Engineer: How does a binder cover greasy side chains when charged and polar loops lie right beside them? That is the problem at this site on an Actinomycetes HIT domain-containing protein.

The target sequence: MENDCLFCRIVNGDLEASVVHRDAMIMAFMDLIPVSPGHLLVIPVEHHEAITDLPAEVGARMWSFAHRAASAVVHVGKATGVNLWMAQGRDAQQSVFHSHLHVIPRVAGDGMVVSAPDRVADRAALDTVAEALRVRLAGSDPGISSHTPRETRAPK

The starting 93-residue minibinder: GFDSEEDKKAFKKRFKKNLKINIKMDSDEEDFDKLADKGWDVLKKLGKKYAKKGYSPEESELILMLMLLKKAAMAPNPEDPEVLAKLLKKIGQ

Structure prediction before any mutation:
Amino acid sequence: MENDCLFCRIVNGDLEASVVHRDAMIMAFMDLIPVSPGHLLVIPVEHHEAITDLPAEVGARMWSFAHRAASAVVHVGKATGVNLWMAQGRDAQQSVFHSHLHVIPRVAGDGMVVSAPDRVADRAALDTVAEALRVRLAGSDPGISSHTPRETRAPK
Amino acid sequence: GFDSEEDKKAFKKRFKKNLKINIKMDSDEEDFDKLADKGWDVLKKLGKKYAKKGYSPEESELILMLMLLKKAAMAPNPEDPEVLAKLLKKIGQ
């Protein structure tokens, strides 16, 4: 659909790809700059830039295929791990602004590093954010109860 | 095809559009044009390299753009033309 989008050009057949799967909603093809053999991308056929732009059924279809693909790439590539990774926005390091879900087979020494700061948050800060999220998610799905979960993990 | 002025012109048009779409660079046309010229020089080098791996000229262009977008996503201030020029230089090495 987008003439200038690299992934739309792959979907349209204007650029070649090593295709793994295509249906009406999604396409899956091999990453040209793979972390390891078997690294593939799952994308919507329609152009959607962000995770939050994906129709729910398209996102579910992408995840369902990636789940199956994870098993396949582990088997075919004899991988010892797998990452499913998806980014929205420049600050999440989204490189192509056509939403894509990575399926990355992992092996020792493959050169990919996933890291985050060792930061333990205050319990009160966590509870504040969790409450705000519960409120917002309940408003977008009125079938979800507004009762605060009484989980066993910790008294508040 | 990396030899003709028509190929160069077509490449530069696609390259500039991809920068606007994926990096959202807000620069004047001269900055875009200089970056596209540098991109073309890098593409010619990569085309020779990746032809040995069985890639077409179109695939080499795709690889160049994906490498640039990937590096830009990890760089501070990717909208700065000088940052992008440095990334292109690294890709061409």

Analyst: The binder meets it mainly through helices 1 and 3. Every structure and outcome here is computed rather than measured.

Engineer: On binder helix 3, Glu58 grazes target Leu15, and Leu62 rests against target Leu6, Leu15 and Leu32. Loop residue Glu79 salt-bridges target Arg90. Would arginine in place of Glu58, isoleucine in place of Leu62 and lysine in place of Glu79 hurt binding?

Analyst: Yes, they're predicted to hurt. Ile62 keeps only Leu15, the salt bridge disappears, and Arg58 contacts Leu15 but approaches the target's positive Arg9. Any of these could contribute.

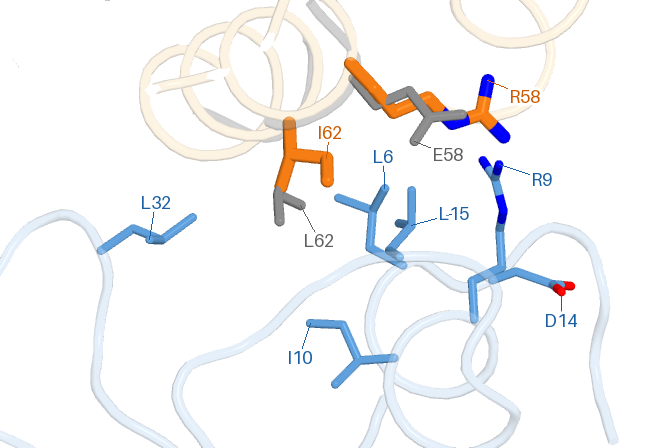
Isoleucine in place of Leu62 and arginine in place of Glu58 (old gray, new orange), with target Leu6, Arg9, Leu15 and Leu32 in blue. In every panel, a dashed line is a polar contact in that particular model; the description keeps to bonds found in a majority of the models.

Engineer: Ile23, on helix 1, hydrogen-bonds through its backbone to target Arg90. What happens with threonine in its place?

Analyst: Binding probably stays level. The bond persists, presumably because it doesn't need the isoleucine side chain.

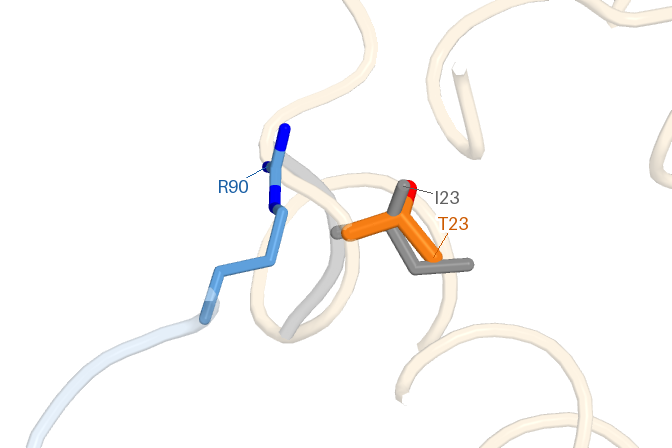
Threonine in place of Ile23, with target Arg90.

Engineer: On helix 3, Glu59 sits near target Glu16, Leu62 touches the target's leucines, and Ala73 meets target Gln93 and Ser95. How do valine in place of Glu59, tyrosine in place of Leu62 and leucine in place of Ala73 affect the favorability of binding?

Analyst: It's predicted to go down. Val59 contacts Glu16, Tyr62 adds target Phe7 and Ile10, and Leu73 adds target Gln94, but binder Ile21 and Met67 lose contacts. The added bulk may disturb the fit.

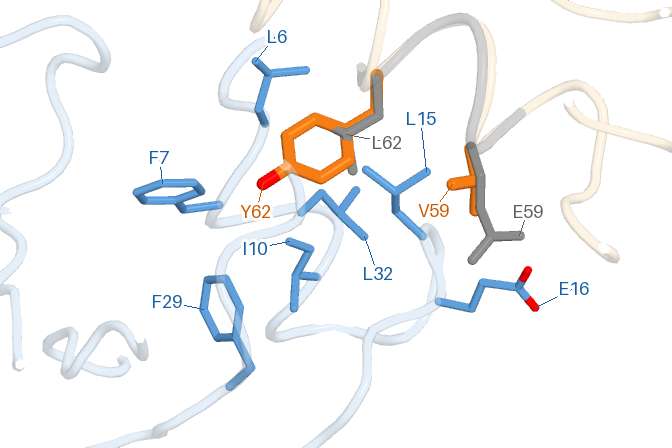
Tyrosine in place of Leu62 and valine in place of Glu59, with target Phe7, Ile10 and Glu16.

Engineer: Arg14, on helix 1, lies near the like-charged target Arg9. Would isoleucine in place of Arg14 improve our hit?

Analyst: No, it's a lateral change in the predictions. Ile14 finds no lasting partner, and binder Ile63 leaves target Leu32. That repulsion apparently costs little.

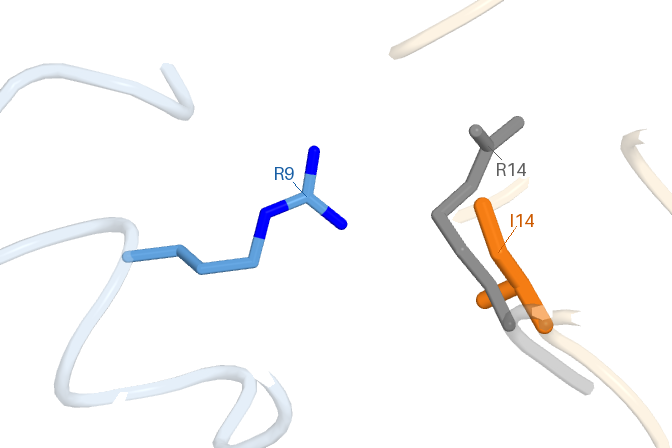
Isoleucine in place of Arg14, with target Arg9.

Engineer: Ile21, on helix 1, leans on target Asp4. True or false: alanine in its place would cost some binding.

Analyst: False; binding is likely retained. Ala21 gives up the contact, which suggests it is dispensable.

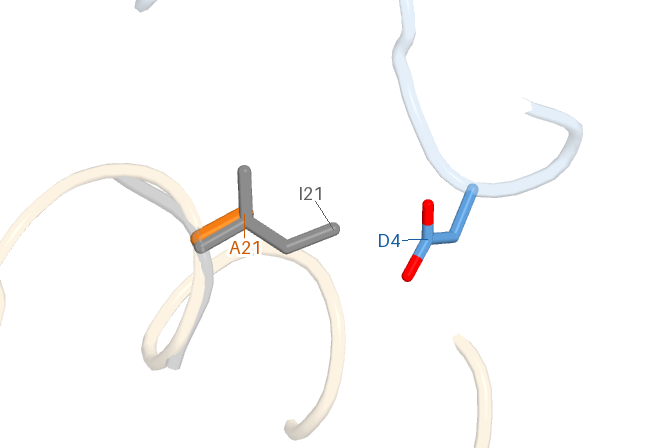
Alanine in place of Ile21, with target Asp4.

Engineer: With glutamine in place of Glu59, the acid near target Glu16, does the binder hold on any differently?

Analyst: Yes, it's predicted to hold on better, and this variant becomes the parent for further substitutions. Gln59 only brushes Glu16, so relief of repulsion is the likely reason. Valine also removes that charge, but its companion substitutions may mask the benefit.

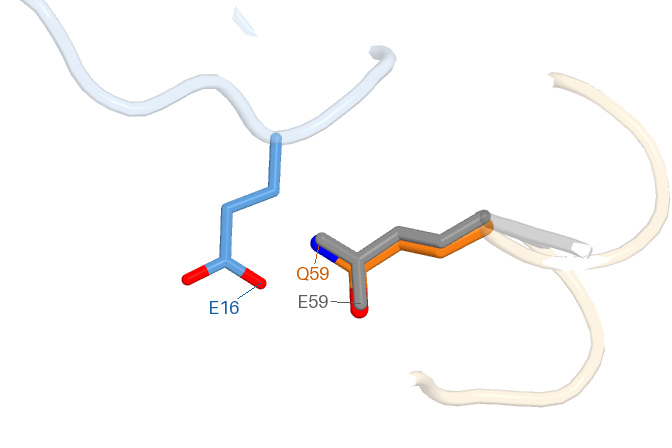
Glutamine in place of Glu59, with target Glu16.

Engineer: Binder Ile23 bonds to target Arg90. On helix 3, Met65 contacts target Leu6, while Leu66 skims the hydrophobic patch. Would lysine in place of Ile23, valine in place of Met65 and tyrosine in place of Leu66 hurt?

Analyst: Yes, they're expected to. Lys23 loses Arg90, Val65 keeps Leu6, and Tyr66 contacts target Phe7, Ile33 and Val96 and hydrogen-bonds target Asp31. Binder Ile21 and Ile63 lose contacts, perhaps through crowding, though no single substitution can be blamed.

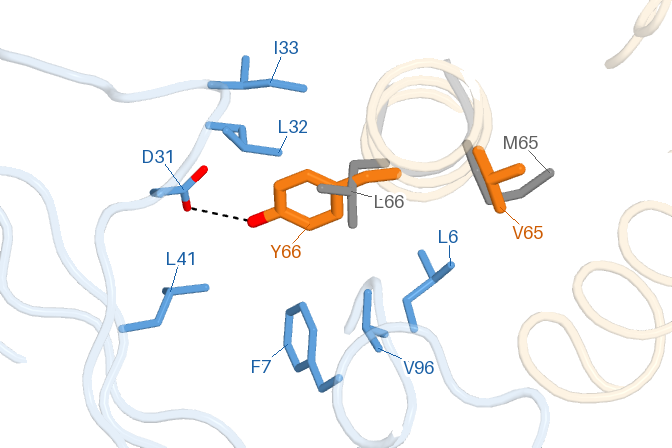
Tyrosine in place of Leu66 and valine in place of Met65, with target Leu6, Phe7, Asp31 and Ile33.

Engineer: On helix 1, Lys17 salt-bridges target Asp4, which Ile21 also touches. Loop residue Lys24 grazes target Arg90 and Phe97. What happens with tyrosine in place of Lys17, methionine in place of Ile21 and arginine in place of Lys24?

Analyst: Binding probably improves, and all three join the parent. Tyr17 lies against target Asp4 and Cys5, Met21 brushes Phe97, and Arg24 rests on Phe97 while salt-bridging target Glu49. Tyr17 and Arg24 plausibly help, but neither is isolated.

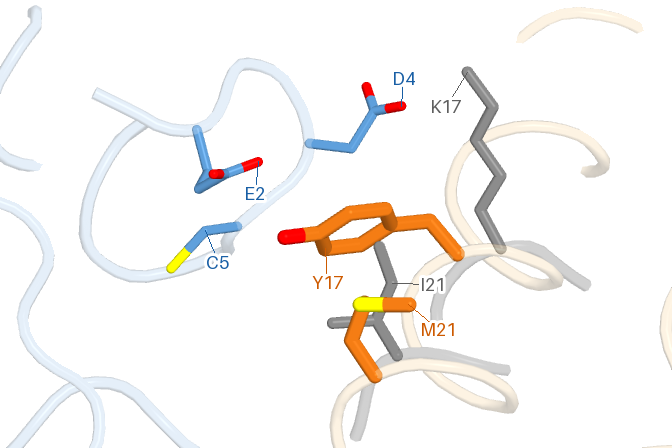
Tyrosine in place of Lys17 and methionine in place of Ile21, with target Glu2, Asp4 and Cys5.

Engineer: Binder Tyr17 has those contacts, Asn22 on helix 1 hydrogen-bonds the backbone of target Phe97, and Leu66 now meets target Leu32. How does favorability respond to isoleucine in place of Tyr17, serine in place of Asn22 and isoleucine in place of Leu66?

Analyst: It's predicted to fall sharply. Ile17 and Ser22 hardly reach the target, while Ile66 shifts to target Leu6 and Ile33. Helix 1 may lose its anchoring.

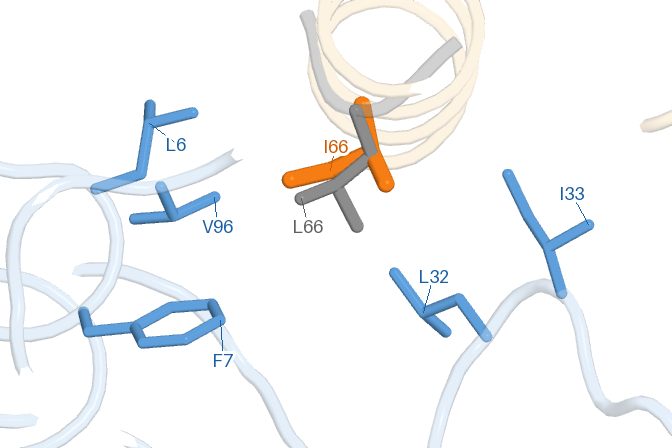
Isoleucine in place of Leu66, with target Leu6, Leu32 and Ile33.

Engineer: Met67, on helix 3, covers target Ile33. Would serine in its place improve on the parent?

Analyst: No, it's a predicted setback. Ser67 scarcely reaches Ile33. Binder Lys70 engages that residue instead, apparently without replacing methionine's hydrophobic contribution.

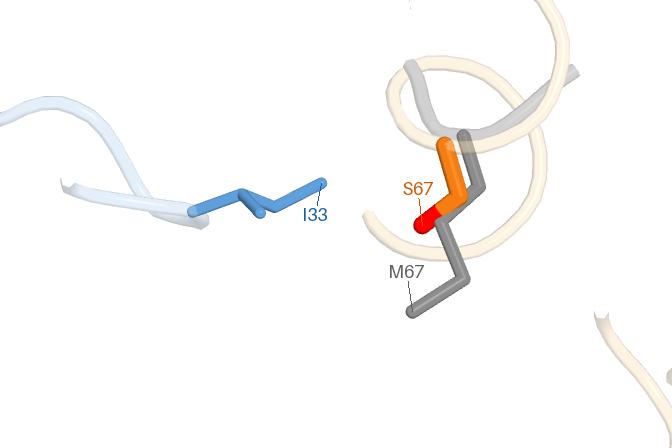
Serine in place of Met67, with target Ile33.

Engineer: Ala72, on helix 3, has no consistent target contact. True or false: leucine in its place would cost binding.

Analyst: True, and the predicted loss is large. Leu72 has no partner either, so direct contacts don't explain it. Binder Asn22 loses its Phe97 bond and Tyr17 leaves target Cys5, hinting that bulk here repositions helix 1.

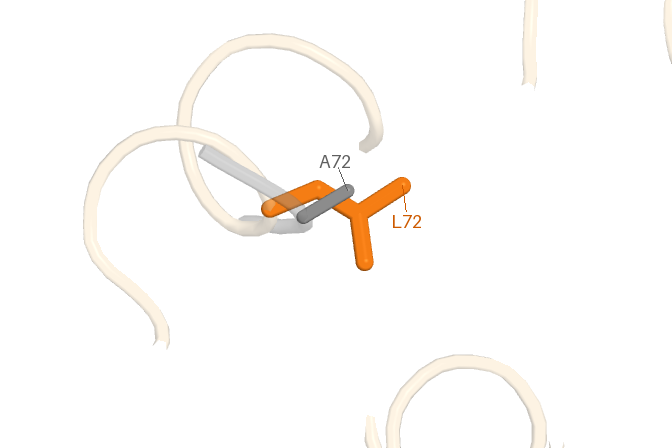
Leucine in place of Ala72, with no target residue near enough to draw.

Engineer: Binder Met21, Asn22 and Arg24 gather around target Phe97, with Arg24 also reaching target Glu49. Does the hold change with tryptophan in place of Met21, tyrosine in place of Asn22 and aspartate in place of Arg24?

Analyst: Yes, it's expected to loosen. Trp21 finds no partner, Tyr22 contacts target Leu6, Val96 and Phe97, and Asp24 pairs with target Arg90. These gains may not repay losing the Phe97 backbone bond and the Glu49 bridge.

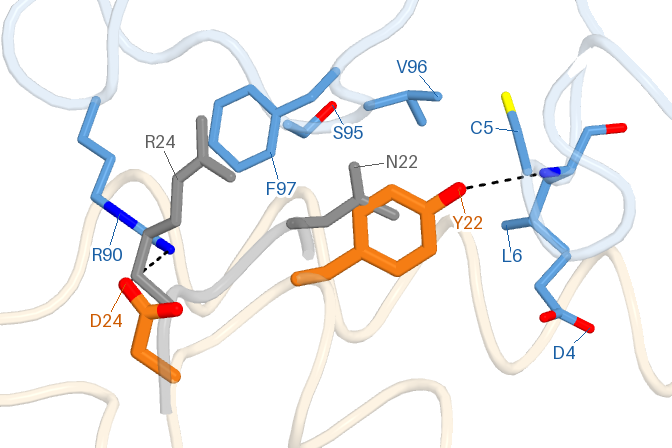
Tyrosine in place of Asn22 and aspartate in place of Arg24, with target Leu6, Arg90 and Phe97.

Engineer: Would aspartate in place of Arg14, still near target Arg9, hurt binding?

Analyst: Yes, it's predicted to hurt badly. The binder shifts, Asp14 settles against target Asp4, Cys5 and Leu6, and binder Tyr17 and Asn22 lose their partners. Since isoleucine is tolerated, aspartate itself seems to favor a poorer arrangement.

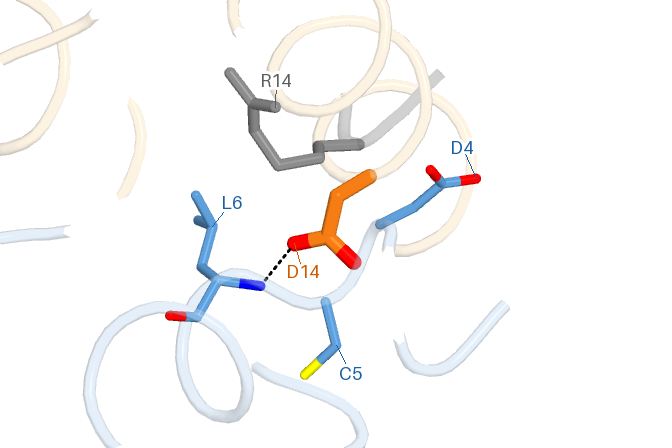
Aspartate in place of Arg14, the old binder overlaid on the new pose, with target Asp4, Cys5 and Leu6.

Engineer: Binder Asn22 bonds to target Phe97. What happens with only tyrosine in place of Asn22?

Analyst: Binding probably deteriorates. Tyr22 contacts target Asp4, Cys5 and Leu6 and hydrogen-bonds target Arg9, while binder Tyr17 and Met65 lose contacts. The ring seems to sacrifice the Phe97 bond and displace its neighbors.

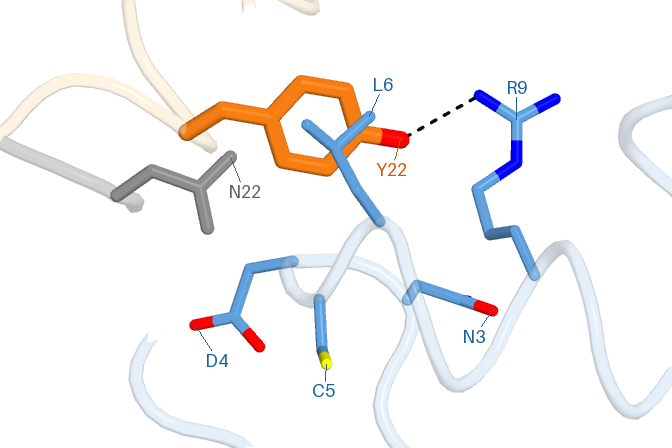
Tyrosine in place of Asn22, the old binder overlaid on the new pose, with target Asp4, Leu6 and Arg9.

Engineer: Leu69, on helix 3, sits against target Ser95. How does serine in its place affect the favorability of binding?

Analyst: It drops steeply in the predictions. Ser69 still touches Ser95, but binder Asn22 switches from target Phe97 to Asp4. Leucine's hydrophobic bulk may keep the interface aligned.

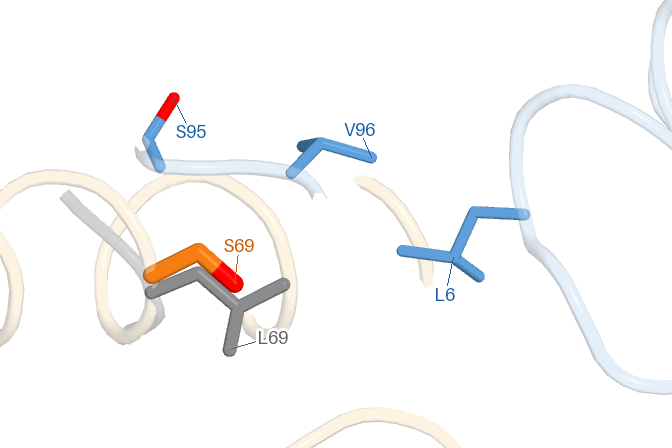
Serine in place of Leu69, with target Leu6, Ser95 and Val96.

Engineer: Binder Arg24 engages target Glu49 and Phe97, Glu61 on helix 3 grazes target Arg9, and Met65 meets target Leu6. Would leucine in place of Arg24, glutamine in place of Glu61 and phenylalanine in place of Met65 improve our hit?

Analyst: No, it's a large predicted setback. Phe65 keeps Leu6, but Leu24 and Gln61 disengage, and binder Asn22 again abandons Phe97. Losing the arginine is a plausible cause, though not separable here.

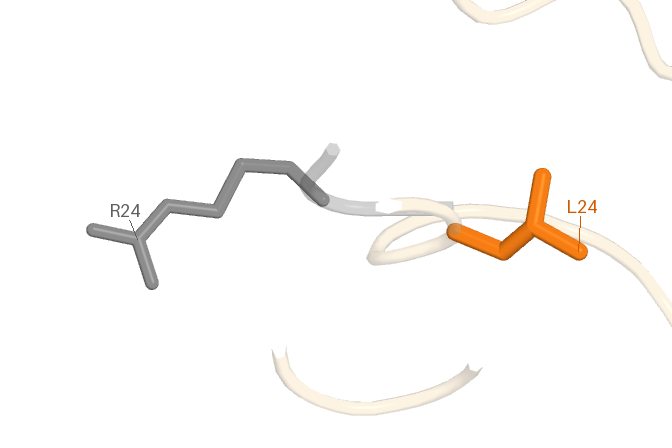
Leucine in place of Arg24, the old binder overlaid on the new pose, with no target residue near enough to draw.

Engineer: Tyr55, in a binder loop, rests on target Leu32. True or false: arginine in its place would cost binding.

Analyst: False; it's predicted to gain binding, and the substitution is kept. Arg55 only skims Leu32, so the contacts don't explain the gain.

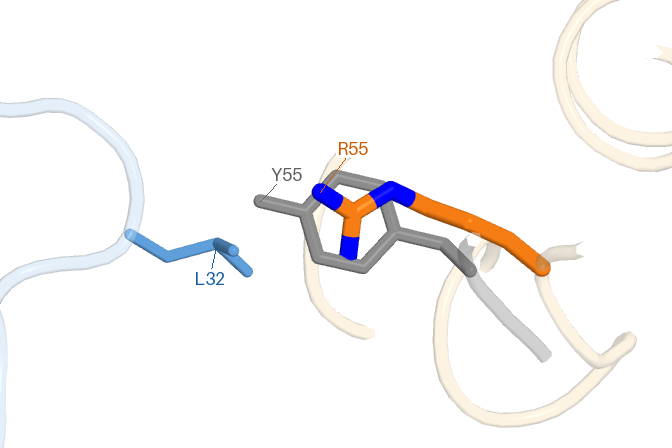
Arginine in place of Tyr55, with target Leu32.

Engineer: Which design comes out best overall?

Analyst: That one, carrying Tyr17, Met21, Arg24, Arg55 and Gln59. It is predicted to bind far better than the start, with a confidently modelled interface.

Its sequence: GFDSEEDKKAFKKRFKYNLKMNIRMDSDEEDFDKLADKGWDVLKKLGKKYAKKGRSPEQSELILMLMLLKKAAMAPNPEDPEVLAKLLKKIGQ

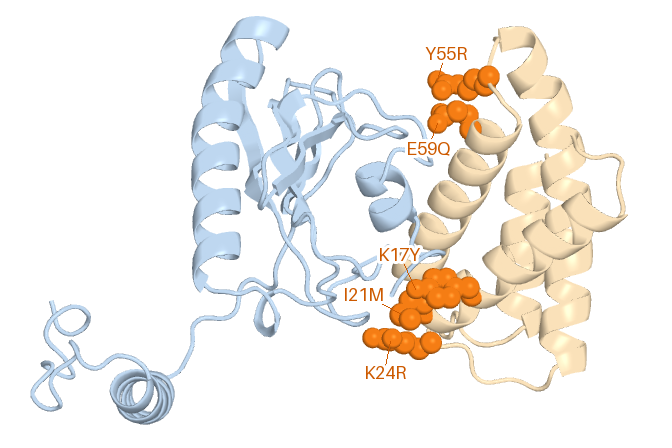
The final complex, target pale blue and binder pale orange, with side chains that differ from the start as orange spheres.

Engineer: So what does this target want from a binder?

Analyst: The predictions favor a hydrophobic helix 3, with Leu62, Ile63, Met65, Leu66 and Met67 covering target Leu6, Leu32 and Ile33, and Leu69 and Ala73 against target Ser95. They favor a compact amide, Asn22, bonded to the backbone of target Phe97, and neutral Gln59 beside target Glu16. Arg55 is preferred for unclear reasons. Support for aromatic Tyr17, and for Arg24 and Glu79 pairing with target Glu49 and Arg90, comes only from combined substitutions.

Binder positions 21 and 23 tolerate smaller side chains. The predictions disfavor serine at 67 or 69, tyrosine at 22, leucine at 72 and aspartate at 14. Extra contacts tend not to pay when they displace existing ones.